Minibinder design against an archaeal putative nickel-responsive regulator

The surface covered by the binder is an exposed beta-strand edge and the largely hydrophobic sheet face beside it. It belongs to a putative nickel-responsive regulator from unclassified Candidatus Bathyarchaeota, and the binder is an 81-residue miniprotein. All structures and binding effects here are computed, not measured, and may be mistaken.

Target sequence: MKGKGVVRFSVSTNPNLLEDFDQAIRRLGYDRSKAIQAAMRNYLGELKLSEGVGLVAGALVVLYNHGTVGLEGKLTDIQHEFQHLITSTLHVHLTEDVCLEIIAVRGQVKETRELAQKIMVQRGVMQLKLALVHP

Starting binder: GLRELIEELAAHLAERPFPPSAEEGERVARELARLLAELRARLNADGRRDASAPLEIKQLGPNRYRIDIPGGYLVFRVREQ

In the starting model, the binder's third strand extends the target's sheet: binder G71, Y73, V75 and R77 form backbone hydrogen bonds with target H93, H91, T89 and T87, respectively. The binder's first helix lies across target G58, L90, L100 and I102, and its second runs along L90 to L94. Each round modifies the baseline, the best design so far, and all substitutions are in the binder.

Round 1 makes I67V in the second strand, where the isoleucine has no regular contact with the target. Predicted binding is essentially unchanged, and the baseline stays. The valine is also out of reach, so losing a methyl group here seems to matter little.

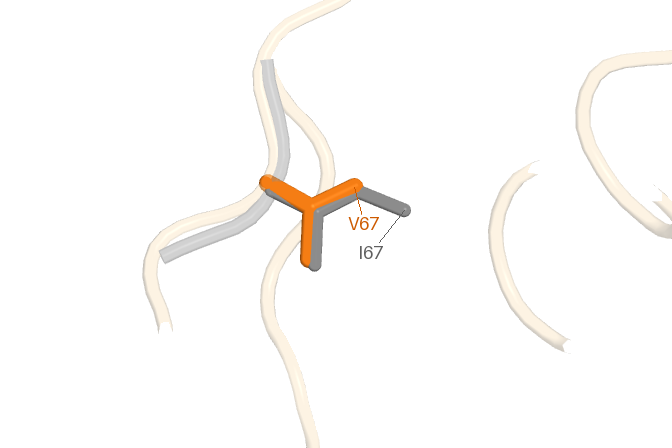
I67V, with no target residue near enough to draw; close-ups show old side chains in gray, new ones in orange and target residues in blue. Only one of the repeated predictions is pictured each time, with dashes for its possible hydrogen bonds; the text goes by what most predictions agree on, which may be fewer bonds.

Round 2 combines L9M and I57P. L9, in the first helix, rests against target I102, while I57 is in a loop off the interface. The variant is predicted to bind more tightly and becomes the baseline. M9 only grazes target L90 and I102, and P57 stays clear of the target, so contacts do not explain the gain. Proline may stiffen the loop, but neither substitution can be credited alone.

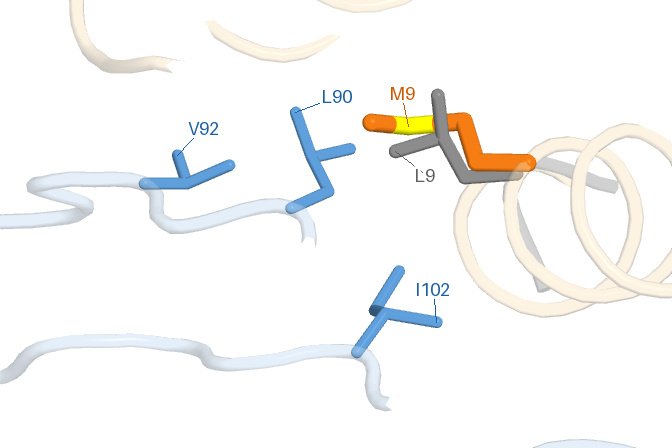
L9M beside target L90, V92 and I102.

Round 3 tries L13G and R77F. L13, in the first helix, meets target I102, and R77 pairs with target T87 while hydrogen bonding to the backbone of Q83. Predicted binding is much weaker, and the binder cannot be placed reliably. Glycine removes a hydrophobic side chain and tends to loosen helices, while phenylalanine lacks arginine's side-chain hydrogen bond donors. Either could be responsible.

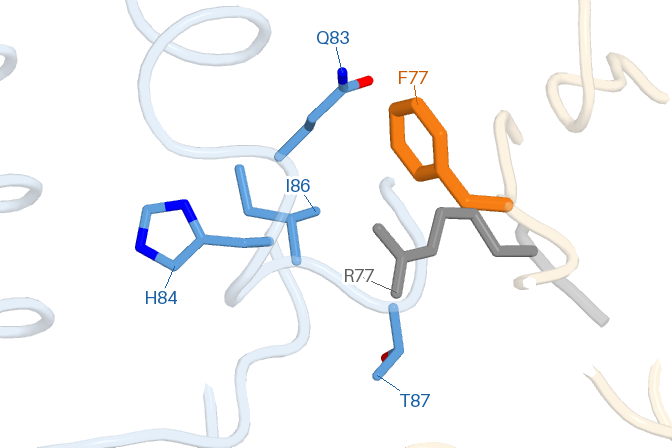
R77F with target Q83, H84, I86 and T87.

Round 4 places Y73N and R77P in the third strand. Y73 pairs with target H91 and lies against it, and R77 bonds to the backbones of target T87 and Q83. The combination is computed to be strongly unfavorable, with no dependable model of the complex. Proline has no backbone NH and fits strands poorly, so it may disrupt the pairing. Asparagine also gives up the ring that covers H91.

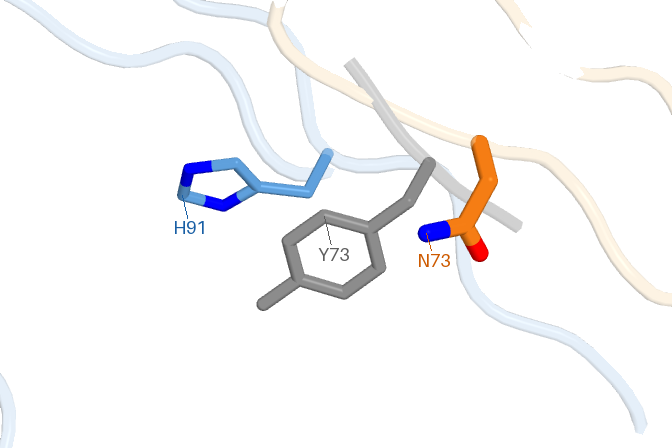
Y73N next to target H91.

Round 5 introduces L13Y and F18Y. L13 touches target I102, and F18, in the loop after the first helix, touches target T87. This design is expected to be a much weaker binder, and its position on the target is uncertain. Tyrosine may be too bulky at 13, and either new hydroxyl could be buried without a partner.

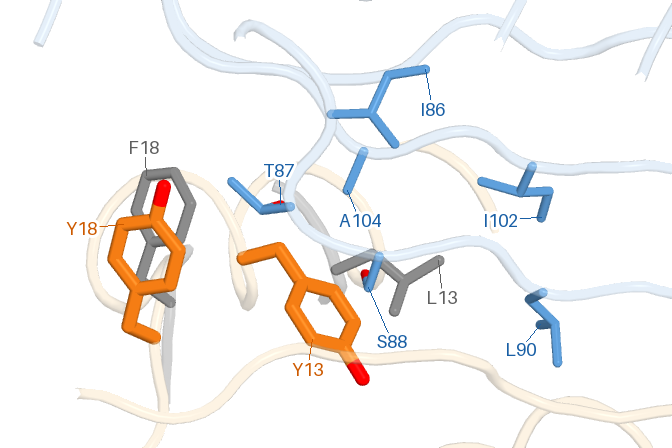
L13Y and F18Y among target I86, T87, S88, L90, I102 and A104.

In round 6, L13F replaces the leucine against target I102, and V75Q changes a residue whose backbone pairs with target T89. Predicted binding is weaker, again without a reliable placement. Glutamine can make the same backbone bonds but favors strands less than valine does. Both aromatic residues at 13 now accompany losses, suggesting a shape mismatch, though the partner substitutions cloud that reading.

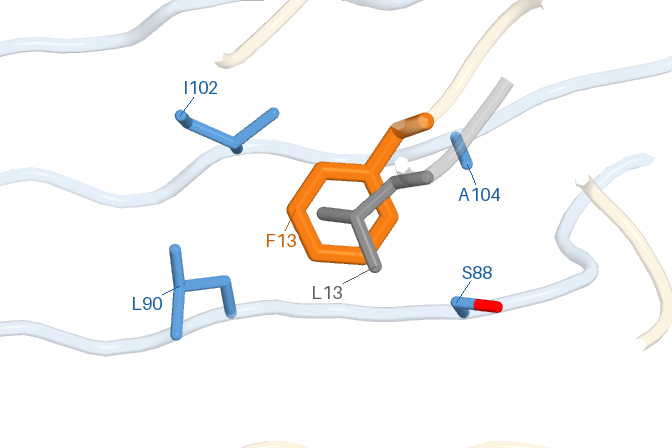
L13F facing target S88, L90, I102 and A104.

Round 7 makes P17M alone, at a loop proline that lies against target T87 and R106. The variant is predicted to bind much more tightly and is the new baseline. M17 nestles against target S88 and forms a backbone hydrogen bond to it. Binder L13 now also reaches S88 and A104, and the backbone of binder A14 bonds to target R106, although binder L32 leaves target L90. Replacing proline frees a backbone NH and relaxes the loop, which probably lets the end of the helix settle more closely onto the sheet.

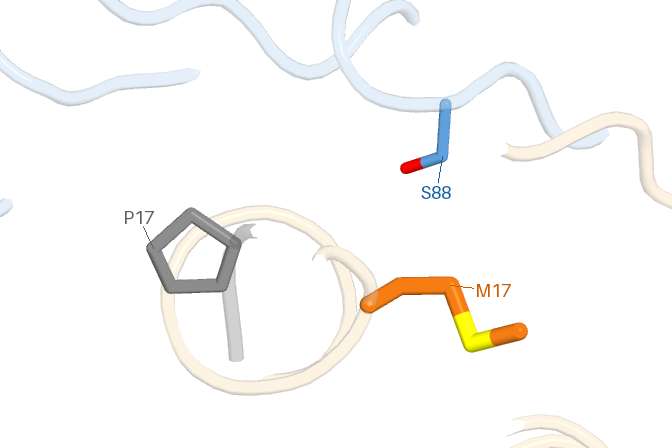
P17M at target S88, with the old binder laid onto the new pose.

Round 8 brings L36S and G47R. L36, in the second helix, contacts target V92, whereas G47 sits in a loop that does not engage the target. The pair is computed to be favorable, and both substitutions join the baseline. S36 only brushes V92 and R47 finds no lasting partner, but binder R40 now leans on V92. The smaller serine may make room for that arginine, though an indirect effect of G47R is also possible.

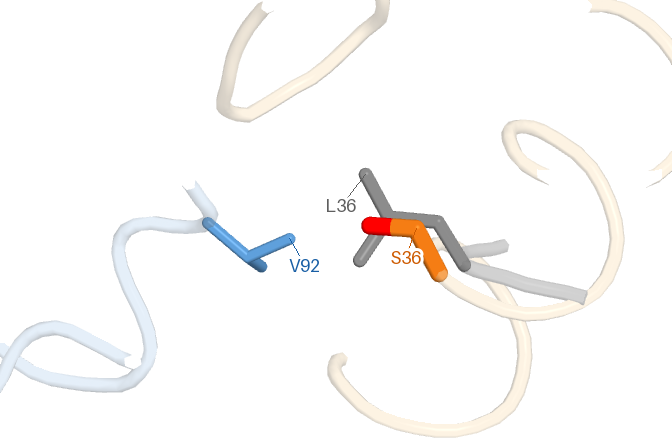
L36S beside target V92.

Round 9 tests L13I and A14F. L13 is now surrounded by target S88, T89, L90, I102 and A104, while A14 sits on target G58 and bonds through its backbone to R106. Predicted binding is much weaker. I13 keeps only L90 and I102, and F14 spreads over A57, G58 and V133 without the R106 bond. Binder M17 shifts from S88 to T87 and A104, and the salt bridge from binder E7 to target K129 disappears. The large ring, isoleucine's branching near the backbone, or both may displace the helix.

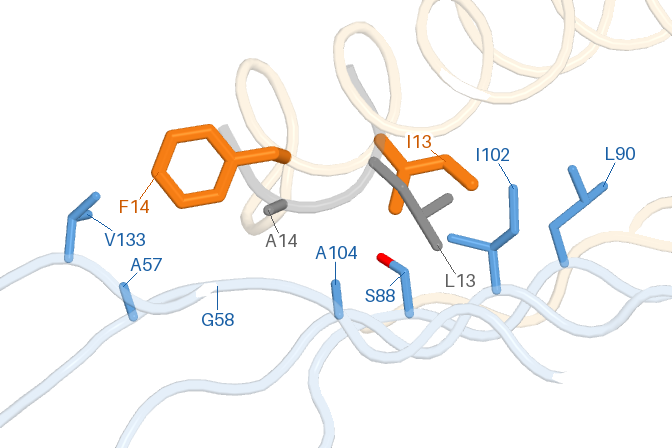
L13I and A14F with target A57, G58, S88, L90, I102, A104 and V133.

Round 10 makes Q59E in the first strand and V78T just past the third, both at residues that stay off the target. The result is expected to be a weaker binder. Neither new side chain reaches the target, yet binder L13 loses target L90, and the A14–R106 and M17–S88 hydrogen bonds vanish, while M17 gains T87 and R106 and binder L32 regains L90. The effect appears indirect, and its source is unclear.

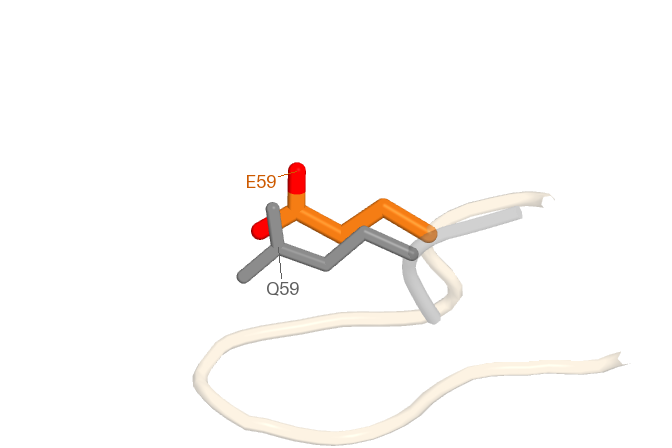
Q59E, with no target residue close enough to show.

Round 11 joins A10V, at a first-helix alanine touching target I102, with R27A, at a second-helix arginine outside the interface. The variant is predicted to bind more weakly. V10 keeps I102 and adds target A59, while A27 remains apart from the target. Binder M9 and M17 gain contacts, but L13 loses target S88 and A104, and the E7–K129 salt bridge breaks. Valine may nudge the helix, though R27A could equally account for the loss.

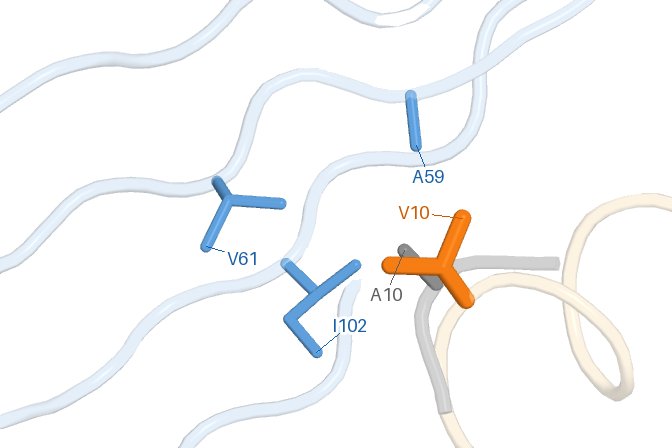
A10V near target A59, V61 and I102.

Round 12 pairs A10V with A14V, replacing the alanines on target I102 and G58, the latter also bonded to R106. Predicted binding is about the same, so the baseline is kept. Both valines preserve those contacts, and V14 adds target A57. The same L13 contacts and salt bridge are lost as in round 11, so their loss need not be costly. Extra contact at 14 may compensate, or R27A may explain the earlier decline.

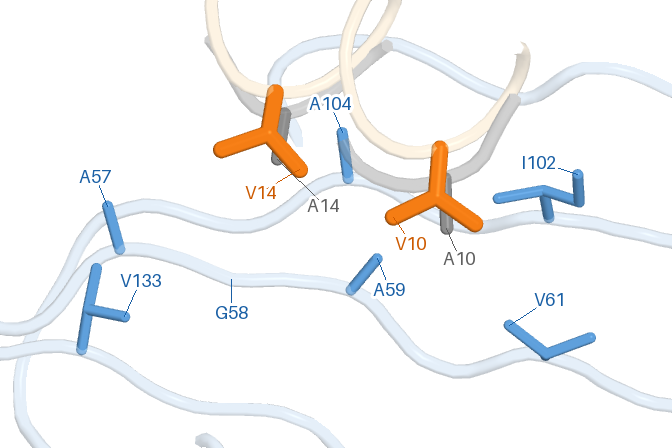
A14V and A10V over target A57, G58, A59, V61, I102, A104 and V133.

Round 13 makes R40L and E56A. R40, in the second helix, lies along target V92 and hydrogen bonds to the backbone of H93, while E56 is a loop residue away from the target. Together they are computed to be strongly unfavorable. L40 touches target L94 instead, and A56 remains off the interface. The E7–K129 bridge, the A14–R106 bond and M17's packing against S88 are also lost. Leucine's inability to bond to H93 is a plausible cause, although this round cannot exclude E56A.

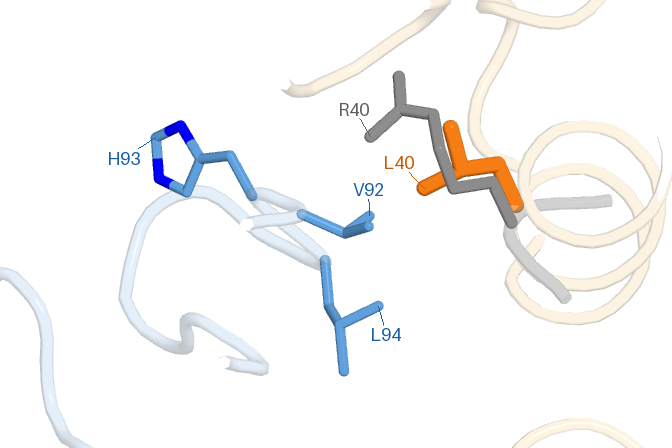
R40L with target V92, H93 and L94.

Round 14 tries L39H and I69V. L39, in the second helix, sits against target L94, and I69, in the second strand, lightly touches target L90. The design is expected to be a much weaker binder, and no trustworthy arrangement of the complex emerges. Polar histidine is probably a poor partner for L94, and the shorter valine may leave a gap near L90.

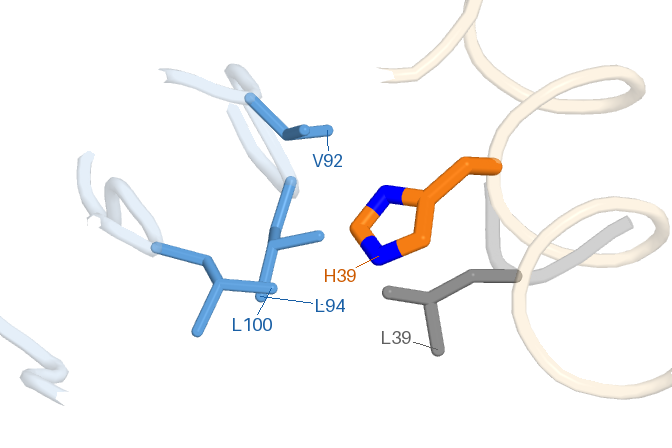
L39H by target V92, L94 and L100, with the variant laid onto the earlier design's pose.

Round 15 combines A14V, at the alanine meeting target G58 and R106, with R40L, at the arginine meeting target V92 and H93. Predicted binding is much weaker. V14 covers G58 and A59 without the R106 bond, and L40 again touches only L94. Binder M17 and F76 both leave target S88, with M17 moving to T87 and R106. Since A14V is tolerated in round 12, R40L is the likelier cause.

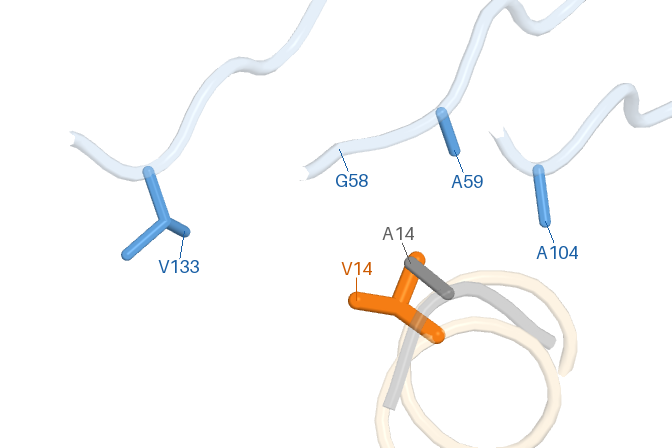
A14V against target G58, A59, A104 and V133.

Round 16 introduces L43Y and G71M. L43, in the second helix, contacts target L94, and the loop residue G71 pairs with the backbone of target H93. This variant is predicted to bind more weakly. Both interactions survive, so the contacts offer no explanation. Methionine may strain a turn suited to glycine, or tyrosine may fit L94 less well.

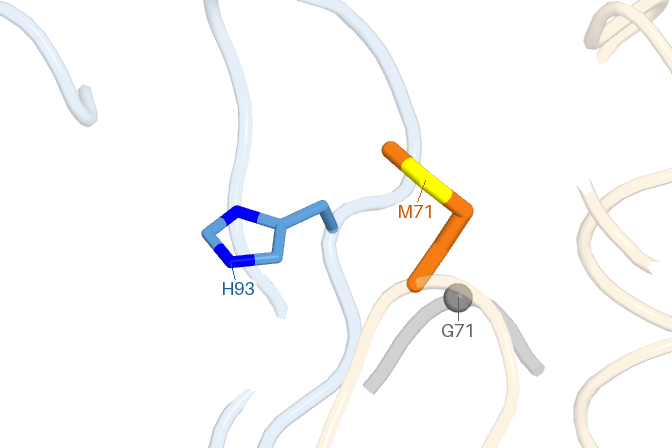
G71M next to target H93.

Round 17 makes R40L by itself, replacing the arginine that lies on target V92 and bonds to H93. The substitution is computed to be strongly unfavorable. L40 still touches V92, but the H93 bond is gone. Farther away, binder L13 loses target S88 and L90, and the A14–R106 bond breaks. R40L is therefore enough to cause a large predicted loss, probably because the arginine's polar tip helps hold the whole binder in position.

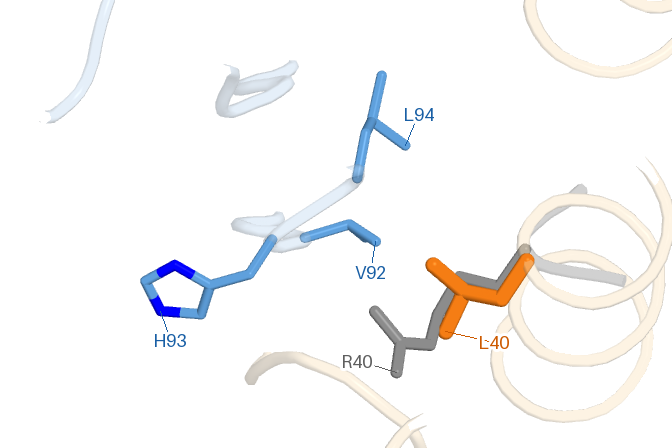
R40L alone, beside target V92, H93 and L94.

Round 18 makes K58R in the first strand, at a lysine with no persistent target contact. Predicted binding hardly changes, and the baseline stands. The arginine keeps the positive charge and likewise stays off the interface, which fits a neutral result.

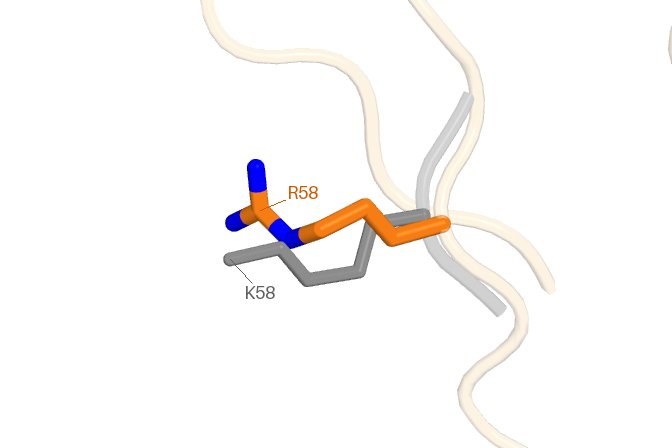
K58R, with no target residue within drawing range.

Round 19 tests E15W and R40M. E15, in the first helix, touches target V133, and R40 engages target V92 and H93. The variant is expected to be a much weaker binder and cannot be positioned with confidence. Methionine is long and flexible but, like leucine, cannot donate the side-chain hydrogen bond to H93. The bulky tryptophan may add to the loss.

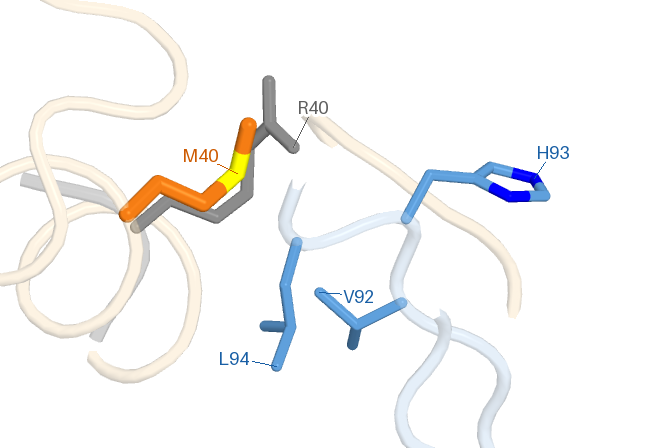
R40M facing target V92, H93 and L94.

The best design overall comes from round 8 and carries L9M, P17M, L36S, G47R and I57P. It is predicted to bind much more tightly than the starting design, with a confidently modelled interface.

Final binder: GLRELIEEMAAHLAERMFPPSAEEGERVARELARLSAELRARLNADRRRDASAPLEPKQLGPNRYRIDIPGGYLVFRVREQ

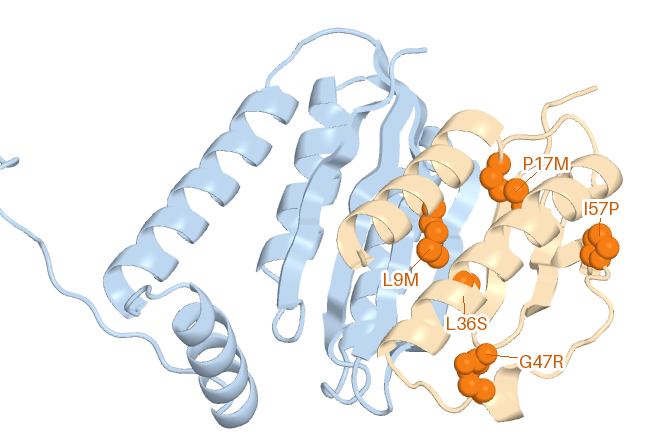
The final complex, with the target in pale blue, the binder in pale orange and side chains that differ from the start as orange spheres.

The predictions favor a binder that pairs its backbone with target T87, T89, H91 and H93 and anchors both ends of that strand. At one end they favor arginine at binder 40, lying over V92 and bonding to the H93 backbone. At the other they favor methionine over proline at 17, against S88. These preferences have the firmest support, because single substitutions isolate them.

Across the sheet face, the favored pattern is leucine at binder 13, between target S88, L90, I102 and A104, with small residues at 10 and 14 over I102 and G58. Alanine serves at both, and a pair of valines is tolerated. Leucines at 39 and 43 cover target L94, while F18, G71, Y73, V75 and R77 are worth keeping along the strand edge. Leucine is not required at 36. Binder R3 sits near the like charge of target K129, an untested place for improvement.

The clearest thing to avoid is a purely hydrophobic residue at 40. On the less certain evidence of paired substitutions, the predictions also disfavor replacing L13, an aromatic ring at 14, histidine at 39 and proline in the pairing strand.